A nanobody against a bacterial thioredoxin-dependent peroxiredoxin

The surface this nanobody covers on the peroxiredoxin, a bacterial enzyme that reduces peroxides, is made up of the start of a helix, the loops around it and parts of the neighbouring strands. It mixes prolines, an isoleucine and aromatic side chains with charged groups of both signs.

Target sequence: MSVEIGKPFPRFALPNQDGKTVKLEDFAGKWLVLYVYPKDDTPGCTIQGKSFTASKADFDDANIAVVGVSEDDVTSHKSFCDKFSFTIDLLADTRHELLKAAGVGQSEWKGTLYWDRTTFVIDPSGVLRRTYLKVKPDGHEQALLKDIAELKAQA

Starting nanobody sequence: QVQLVESGGGSVQAGGSLRLSCAASGTTLSDYAMGWFRQAPGKEREGVAALYSNGGRTYYADSVKGRFTVSLDNAKNTVYLQMNSLKPEDTALYYCAAGYEEFGGSLEVSEMDYWGQGTQVTVSA

This is the structural model for those sequences.
Amino acid sequence: MSVEIGKPFPRFALPNQDGKTVKLEDFAGKWLVLYVYPKDDTPGCTIQGKSFTASKADFDDANIAVVGVSEDDVTSHKSFCDKFSFTIDLLADTRHELLKAAGVGQSEWKGTLYWDRTTFVIDPSGVLRRTYLKVKPDGHEQALLKDIAELKAQA
Amino acid sequence: QVQLVESGGGSVQAGGSLRLSCAASGTTLSDYAMGWFRQAPGKEREGVAALYSNGGRTYYADSVKGRFTVSLDNAKNTVYLQMNSLKPEDTALYYCAAGYEEFGGSLEVSEMDYWGQGTQVTVSA
């Protein structure tokens, strides 16, 4: 299954690093940046988490929630968040329900498949407005702030 | 912007030692997978050594194991390649590179996101 710009984003209900269930519906009335990353405690994923944490005030001021997701479990996410003092939720999609429903691509590295670094921008009505494929972490948070400001101006 | 600058290259006789440096600006190197690559005349660029997870994991090409050591100085935001027992076949342009991913623990040119300009190492017989 894949997602389409202008259509509702797939529903999800997944635990965050504290075991609390987080749902798409929890973000009604806000813009949502849902970013997919391959694996906790790796260079790119750490850079993303640090960048989003450092920019949290800018996202909050713009009424944008930021949430990460990977196939790692709740315990791994908790350790990752504690290690780097992340202030964002990381969702555990251990059964790949959201990853598959959102059509996230996979890439092979030395015989192992990894979920591609992917970002979805979802508007306050739950509609997918942008998809970013094979994301490079440096500067991504600033590009999102700019792009969402442009999307808001078009509404 | 991430910028990588190599230094420490030069000429040395076989059996000698050199220490290459890769200083970074615009980022914190410990957040990246770091690699040293080299390109000898007429050959393709190849991975030499890698440093992952803030120095917790290292990888070396078979041709340099036991002779080369990669390390990170967080205070100087600099990665080093200590090259001992140099051989004429080590003659190459050496590149520092940084990447977001460390899957599999080996060095692939196509998986590096930032490159330095290179520093020449020449080893005389």
């Amino acid at each position: 299954m894949s997602v389409e710009i202008g259509k509702p984003f797939p529903r999800f209900a997944l635990p965050n690093q504290d075991g609390k269930t987080v749902k798409l519906e929890d973000f009604a009335g806000k813009w949502l940046v849902l970013y997919v990353y391959p694996k906790d405690d790796t260079p790119g994923c750490t850079i993303q988490g640090k960048s989003f944490t450092a920019s949290k005030a800018d996202f909050d001021d713009a009424n944008i929630a930021v949430v990460g997701v990977s196939e790692d479990d709740v315990t791994s996410h908790k350790s990752f968040c504690d290690k780097f003092s992340f202030t964002i939720d990381l969702l555990a999609d251990t059964r790949h329900e959201l990853l598959k429903a959102a059509g996230v691509g996979q890439s092979e590295w030395k015989g192992t498949l990894y979920w591609d670094r992917t970002t979805f921008v979802i508007d306050p009505s739950g509609v997918l407005r942008r998809t970013y494929l094979k994301v490079k972490p440096d500067g991504h948070e600033q590009a999102l702030l700019k792009d969402i400001a442009e999307l808001k101006a078009q509404a | 912007q991430v910028q990588l600058v190599e230094s420490g290259g030069g000429s040395v006789q076989a059996g000698g030692s050199l220490r290459l440096s890769c200083a970074a600006s615009g980022t914190t190197l410990s957040d990246y997978a770091m690699g040293w690559f080299r390109q000898a005349p007429g050959k393709e660029r190849e991975g030499v050594a890698a440093l992952y997870s803030n120095g917790g994991r290292t990888y070396y090409a078979d041709s340099v194991k036991g002779r080369f050591t990669v390390s990170l100085d967080n205070a100087k935001n600099t990665v080093y390649l200590q090259m001992n027992s140099l051989k004429p076949e080590d003659t190459a342009l050496y590149y520092c590179a940084a990447g977001y991913e460390e899957f599999g623990g080996s060095l692939e040119v196509s998986e590096m996101d930032y490159w330095g300009q290179g520093t020449q190492v020449t080893v005389s017989a």

Nothing here is measured: the structures are predictions, and every outcome is inferred from them. Residues are numbered sequentially along each chain, not by an antibody scheme. Each step makes one or more swaps in the reference, the best design so far, and is compared with it.

Step 1 makes two swaps in the binder's CDR3, Y to W at position 100 and G to R at position 104. Y100 lies against target G44, I47, K136, P137 and D138, with a backbone hydrogen bond to G44 and further hydrogen bonds to D138. G104 only grazes target W109, K110 and Y114. The pair scores below the reference and is dropped. The variant cannot be placed reliably on the target. Either larger side chain might crowd the interface, but their effects cannot be separated.

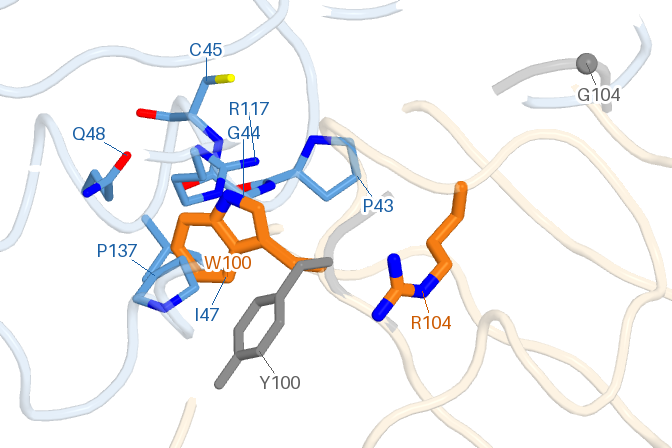
Y to W at position 100 and G to R at position 104, laid onto the earlier pose near target G44, I47 and P137, with old side chains gray, new ones orange and target residues blue. Each close-up shows one of several predicted models, with close polar atoms joined by dashes; the discussion ignores those that don't recur across predictions.

Step 2 swaps Y to D at position 100, replacing the ring that spans target I47 on the helix and P137 on the adjacent loop. The calculation disfavors this and gives no dependable binding pose. A short carboxylate probably cannot replace the ring's packing, and it may also be repelled by target D138.

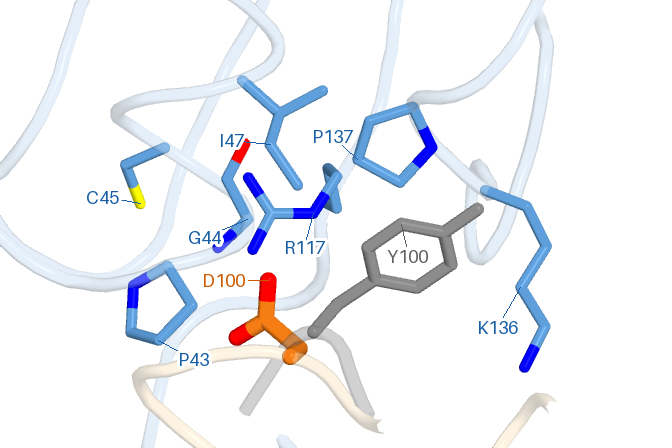
Y to D at position 100, laid onto the earlier pose, with target G44, I47, K136 and P137.

Step 3 moves to CDR1 with Y to T at position 32. This tyrosine rests on target I47 and hydrogen-bonds to target D138. The swap is predicted to be damaging, and the binder's placement becomes uncertain. Threonine keeps a hydroxyl but is likely too short to reach both partners.

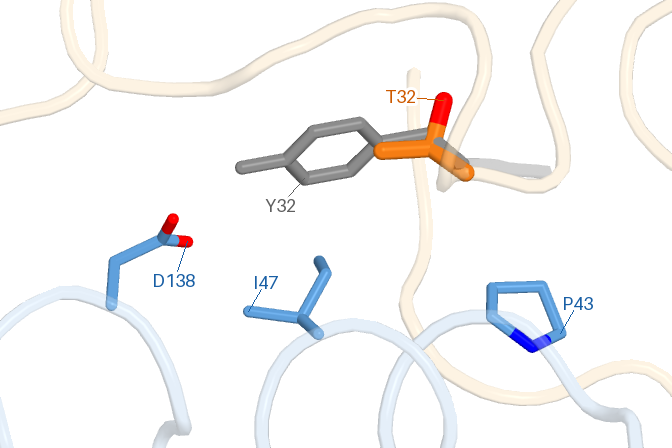
Y to T at position 32, with target P43, I47 and D138.

Step 4 tries Y to H at position 100, where the tyrosine sits between the target's helix and its K136 to D138 loop. The variant scores below the reference, with no trustworthy contacts to inspect. Histidine is aromatic but smaller and more polar, which suggests that not just any ring suits this spot.

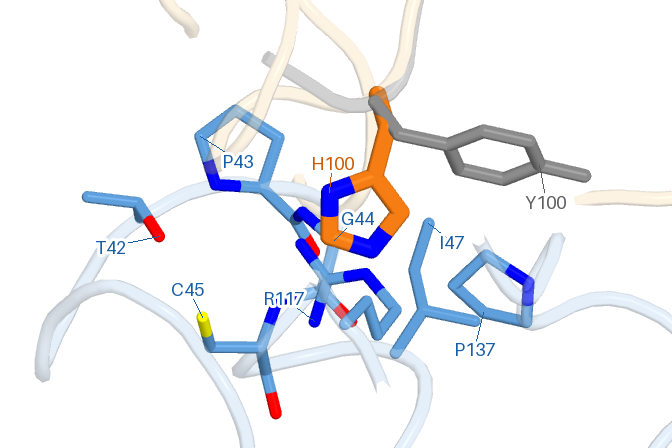
Y to H at position 100, laid onto the earlier pose, with target P43, G44, I47 and P137.

Step 5 is D to G at position 31 in CDR1. The aspartate leans on target I47 and K50 and forms a salt bridge with that lysine. Glycine is disfavored by the calculation, and no clear pose emerges. Loss of the charge pair is a plausible cause, as is extra flexibility in the loop.

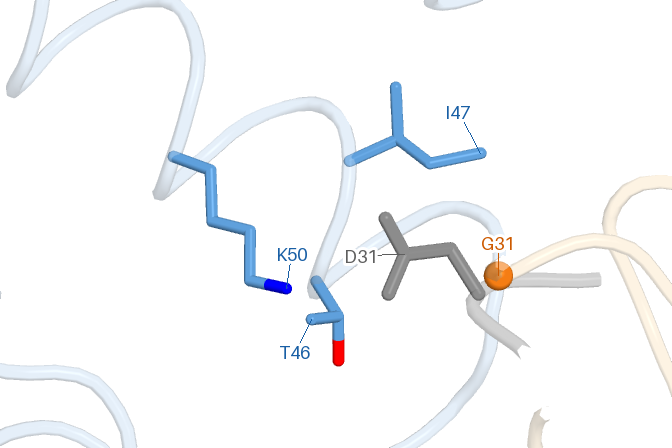
D to G at position 31, with target T46, I47 and K50.

Step 6 swaps E to L at position 102, a CDR3 residue lying against target P43. This is predicted to be damaging. Leucine might seem a natural partner for proline, and without a reliable pose the contacts cannot explain the result. A branched, nonpolar side chain may fit less well than a slender one with a charged tip.

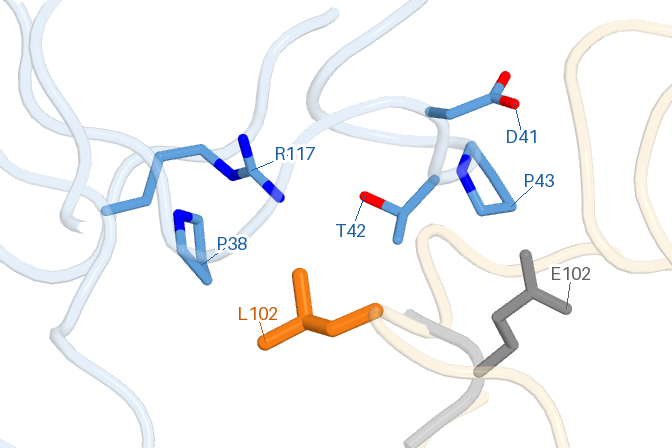
E to L at position 102, with target P38, D41, T42, P43 and R117.

Step 7 makes D to N at position 113, near the end of CDR3, where the aspartate forms a salt bridge with target K136. The design scores below the reference and has no well-defined pose. Asparagine is nearly the same size but neutral, so the charge is probably what matters.

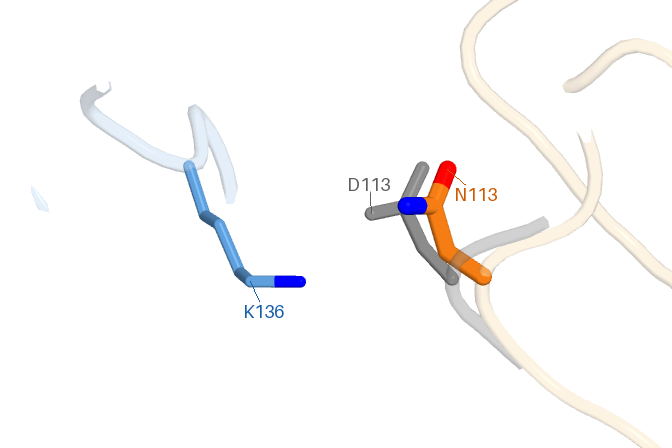
D to N at position 113, with target K136.

Step 8, Y to G at position 100, removes the side chain that contacts target I47, P137 and D138. The calculation disfavors the swap and leaves the docking unresolved. Glycine could in principle keep the backbone hydrogen bond to target G44, so that bond alone seems insufficient.

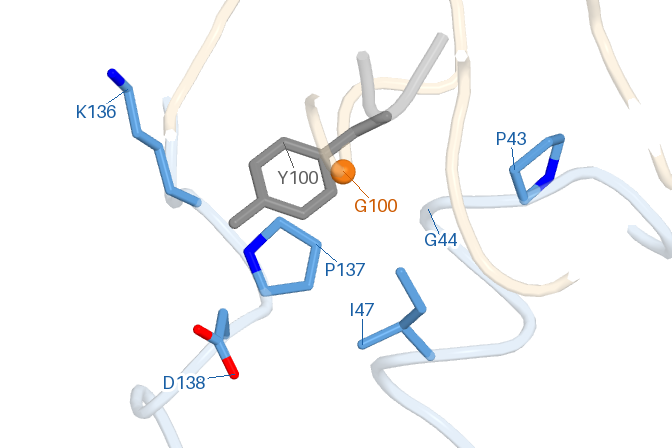
Y to G at position 100, with target G44, I47, K136, P137 and D138.

Step 9 is Y to R at position 100, replacing the tyrosine that hydrogen-bonds to target D138 and lies along K136 and P137. Arginine is predicted to be damaging, again without a credible pose. Although it could pair with D138, it would bring positive charge near target K136 and R117, and its flexible chain is probably a poor substitute for a ring. The starting design is still the reference.

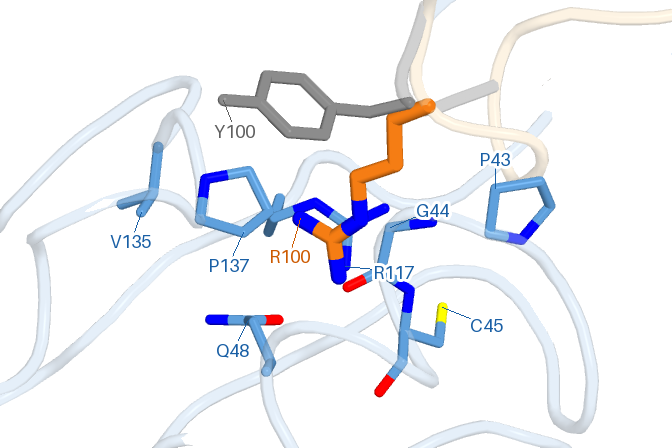
Y to R at position 100, laid onto the earlier pose, with target G44, Q48, R117 and P137.

Step 10 swaps G to T at position 55 in CDR2, where the glycine has no consistent contact with the target. The swap is favored by the calculation and gives a new reference. T55 itself only brushes target D41 and K83, but nearby binder Y52 now rests on target T42 and hydrogen-bonds to its backbone and to target T46. Threonine is less flexible than glycine and may hold CDR2 in a shape that presents Y52 to the target.

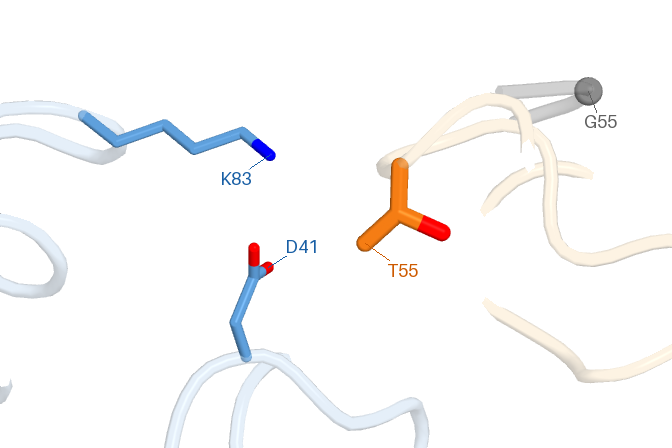
G to T at position 55, with the old binder laid onto the new pose beside target D41 and K83.

Step 11 repeats Y to G at position 100, now with T55 present. In this reference the tyrosine still contacts target G44, I47 and the K136 to D138 loop. The variant scores far below the reference and cannot be positioned with confidence. The added CDR2 contacts apparently do not make up for the missing ring, and Y100 stays.

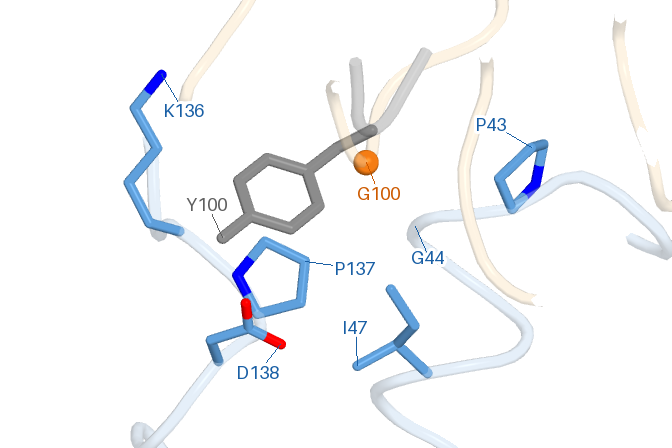
Y to G at position 100 in the T55 design, with target G44, I47, P137 and D138.

Step 12 makes S to E at position 53, a CDR2 residue with no lasting target contact. It is predicted to be advantageous and is carried forward. E53 makes no lasting contact either. In CDR3, the backbone of binder G104 gains a hydrogen bond to target K110, while binder E108 loses its packing against target W109. These distant shifts do not clearly explain the gain.

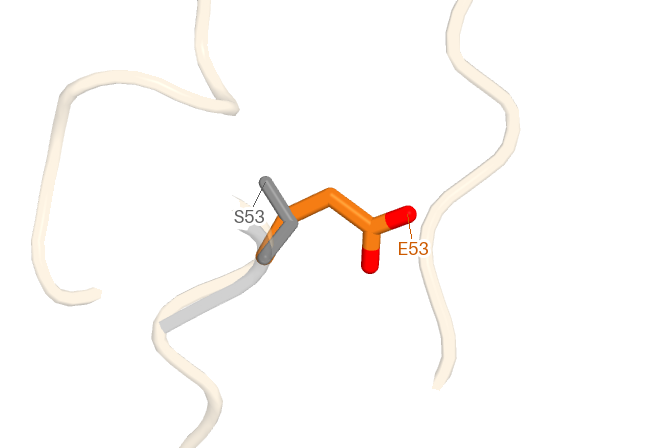
S to E at position 53, with no target residue close enough to be drawn.

Step 13 swaps A to L at position 33 in CDR1, where the alanine lightly touches target P43. Leucine scores above the reference and is kept. Its contact with P43 is just as marginal, and the hydrogen bond from binder G104 to target K110 disappears, so the contacts do not account for the result. The larger side chain may improve packing within the binder.

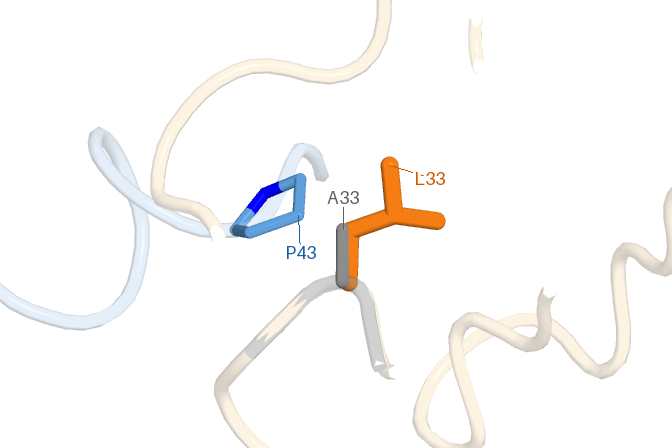
A to L at position 33, with target P43.

Step 14 combines F to Y at position 103 with G to P at position 104 in CDR3. F103 lies against target W109 and Y114, and G104 skims target K110 and Y114. The calculation favors the pair, and both swaps enter the reference. Y103 keeps the same aromatic partners, and the backbone of P104 accepts a hydrogen bond from target W109. Proline may stiffen the loop in a suitable shape, but neither swap is tested alone, so the credit cannot be assigned.

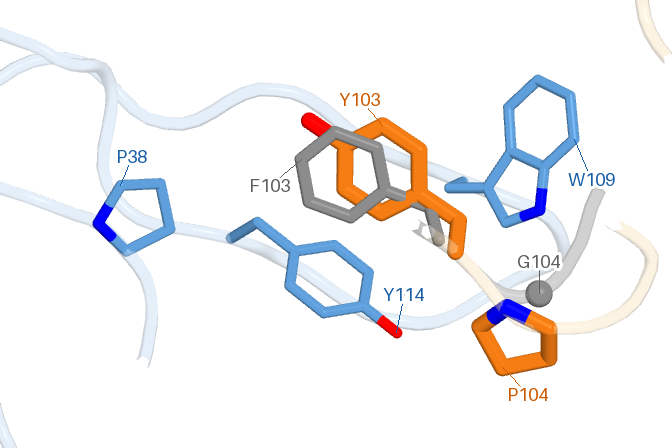
F to Y at position 103 and G to P at position 104, with target P38, W109 and Y114.

Step 15 pairs Y to F at position 100 with G to S at position 105. Y100 has its usual packing and its hydrogen bonds to target G44 and D138, while G105 just reaches target K110. The pair is predicted to be tolerated, scoring about level with the reference, which stays unchanged. F100 keeps the packing and the backbone bond to G44 but loses the hydrogen bonds to D138. S105 grazes target W109 and K110, and binder P104 gains packing against target Y114. The ring at position 100 therefore seems to matter more than its hydroxyl, although the second swap could be masking a loss.

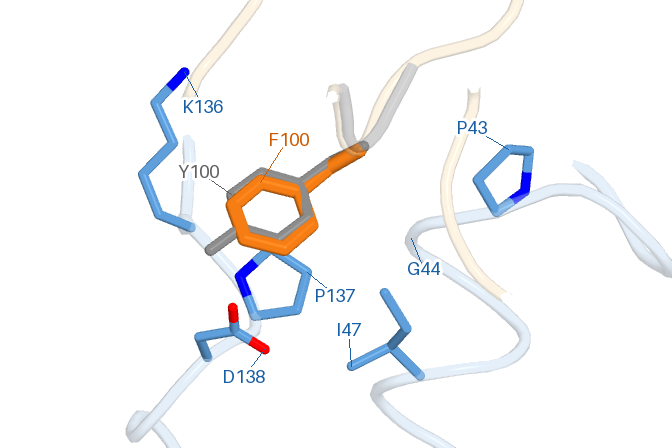
Y to F at position 100, with target G44, I47, K136, P137 and D138.

The best design overall is the one from step 14, which scores far above the start and has a confidently predicted interface. It carries A to L at position 33, S to E at position 53, G to T at position 55, F to Y at position 103 and G to P at position 104.

Final nanobody sequence: QVQLVESGGGSVQAGGSLRLSCAASGTTLSDYLMGWFRQAPGKEREGVAALYENTGRTYYADSVKGRFTVSLDNAKNTVYLQMNSLKPEDTALYYCAAGYEEYPGSLEVSEMDYWGQGTQVTVSA

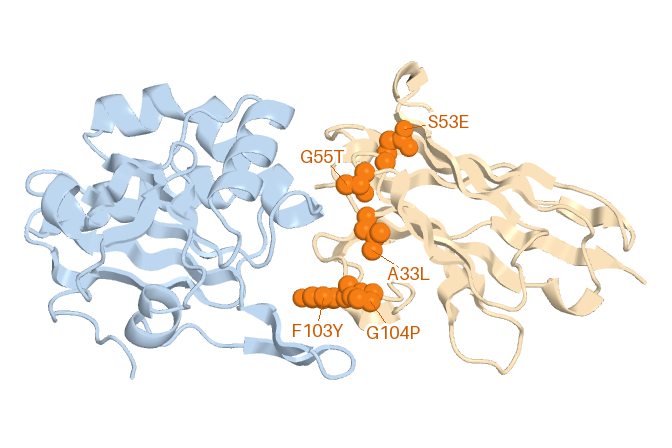
The whole final complex, with the target pale blue, the binder pale orange and the side chains that differ from the start as orange spheres.

Against this target, the predictions favor a six-membered aromatic ring at binder position 100, lying between target G44 and I47 and the K136 to D138 loop. Tyrosine serves, and phenylalanine appears tolerated. Around it they favor a tyrosine at 32 that reaches target I47 and D138, acidic side chains at 31 and 113 facing target K50 and K136 respectively, and glutamate over leucine at 102 beside target P43. An aromatic residue at 103 covers target W109 and Y114, with tyrosine followed by proline the preferred pair among those tried. The modelled salt bridge from binder E101 to target R117 is present at both start and finish, but no swap tests it.

The predictions also favor threonine at 55, glutamate at 53 and leucine at 33, which scarcely touch the target and probably act indirectly. In the final model, CDR2 engages through other residues: binder Y52 meets target T42, P43 and T46, binder N54 meets target K83 and F84, and binder R57 meets the backbone of target D41. What the predictions disfavor is putting a tiny, charged or more polar residue at 100, shortening the tyrosine at 32, or giving up the acidic side chains at 31, 102 and 113.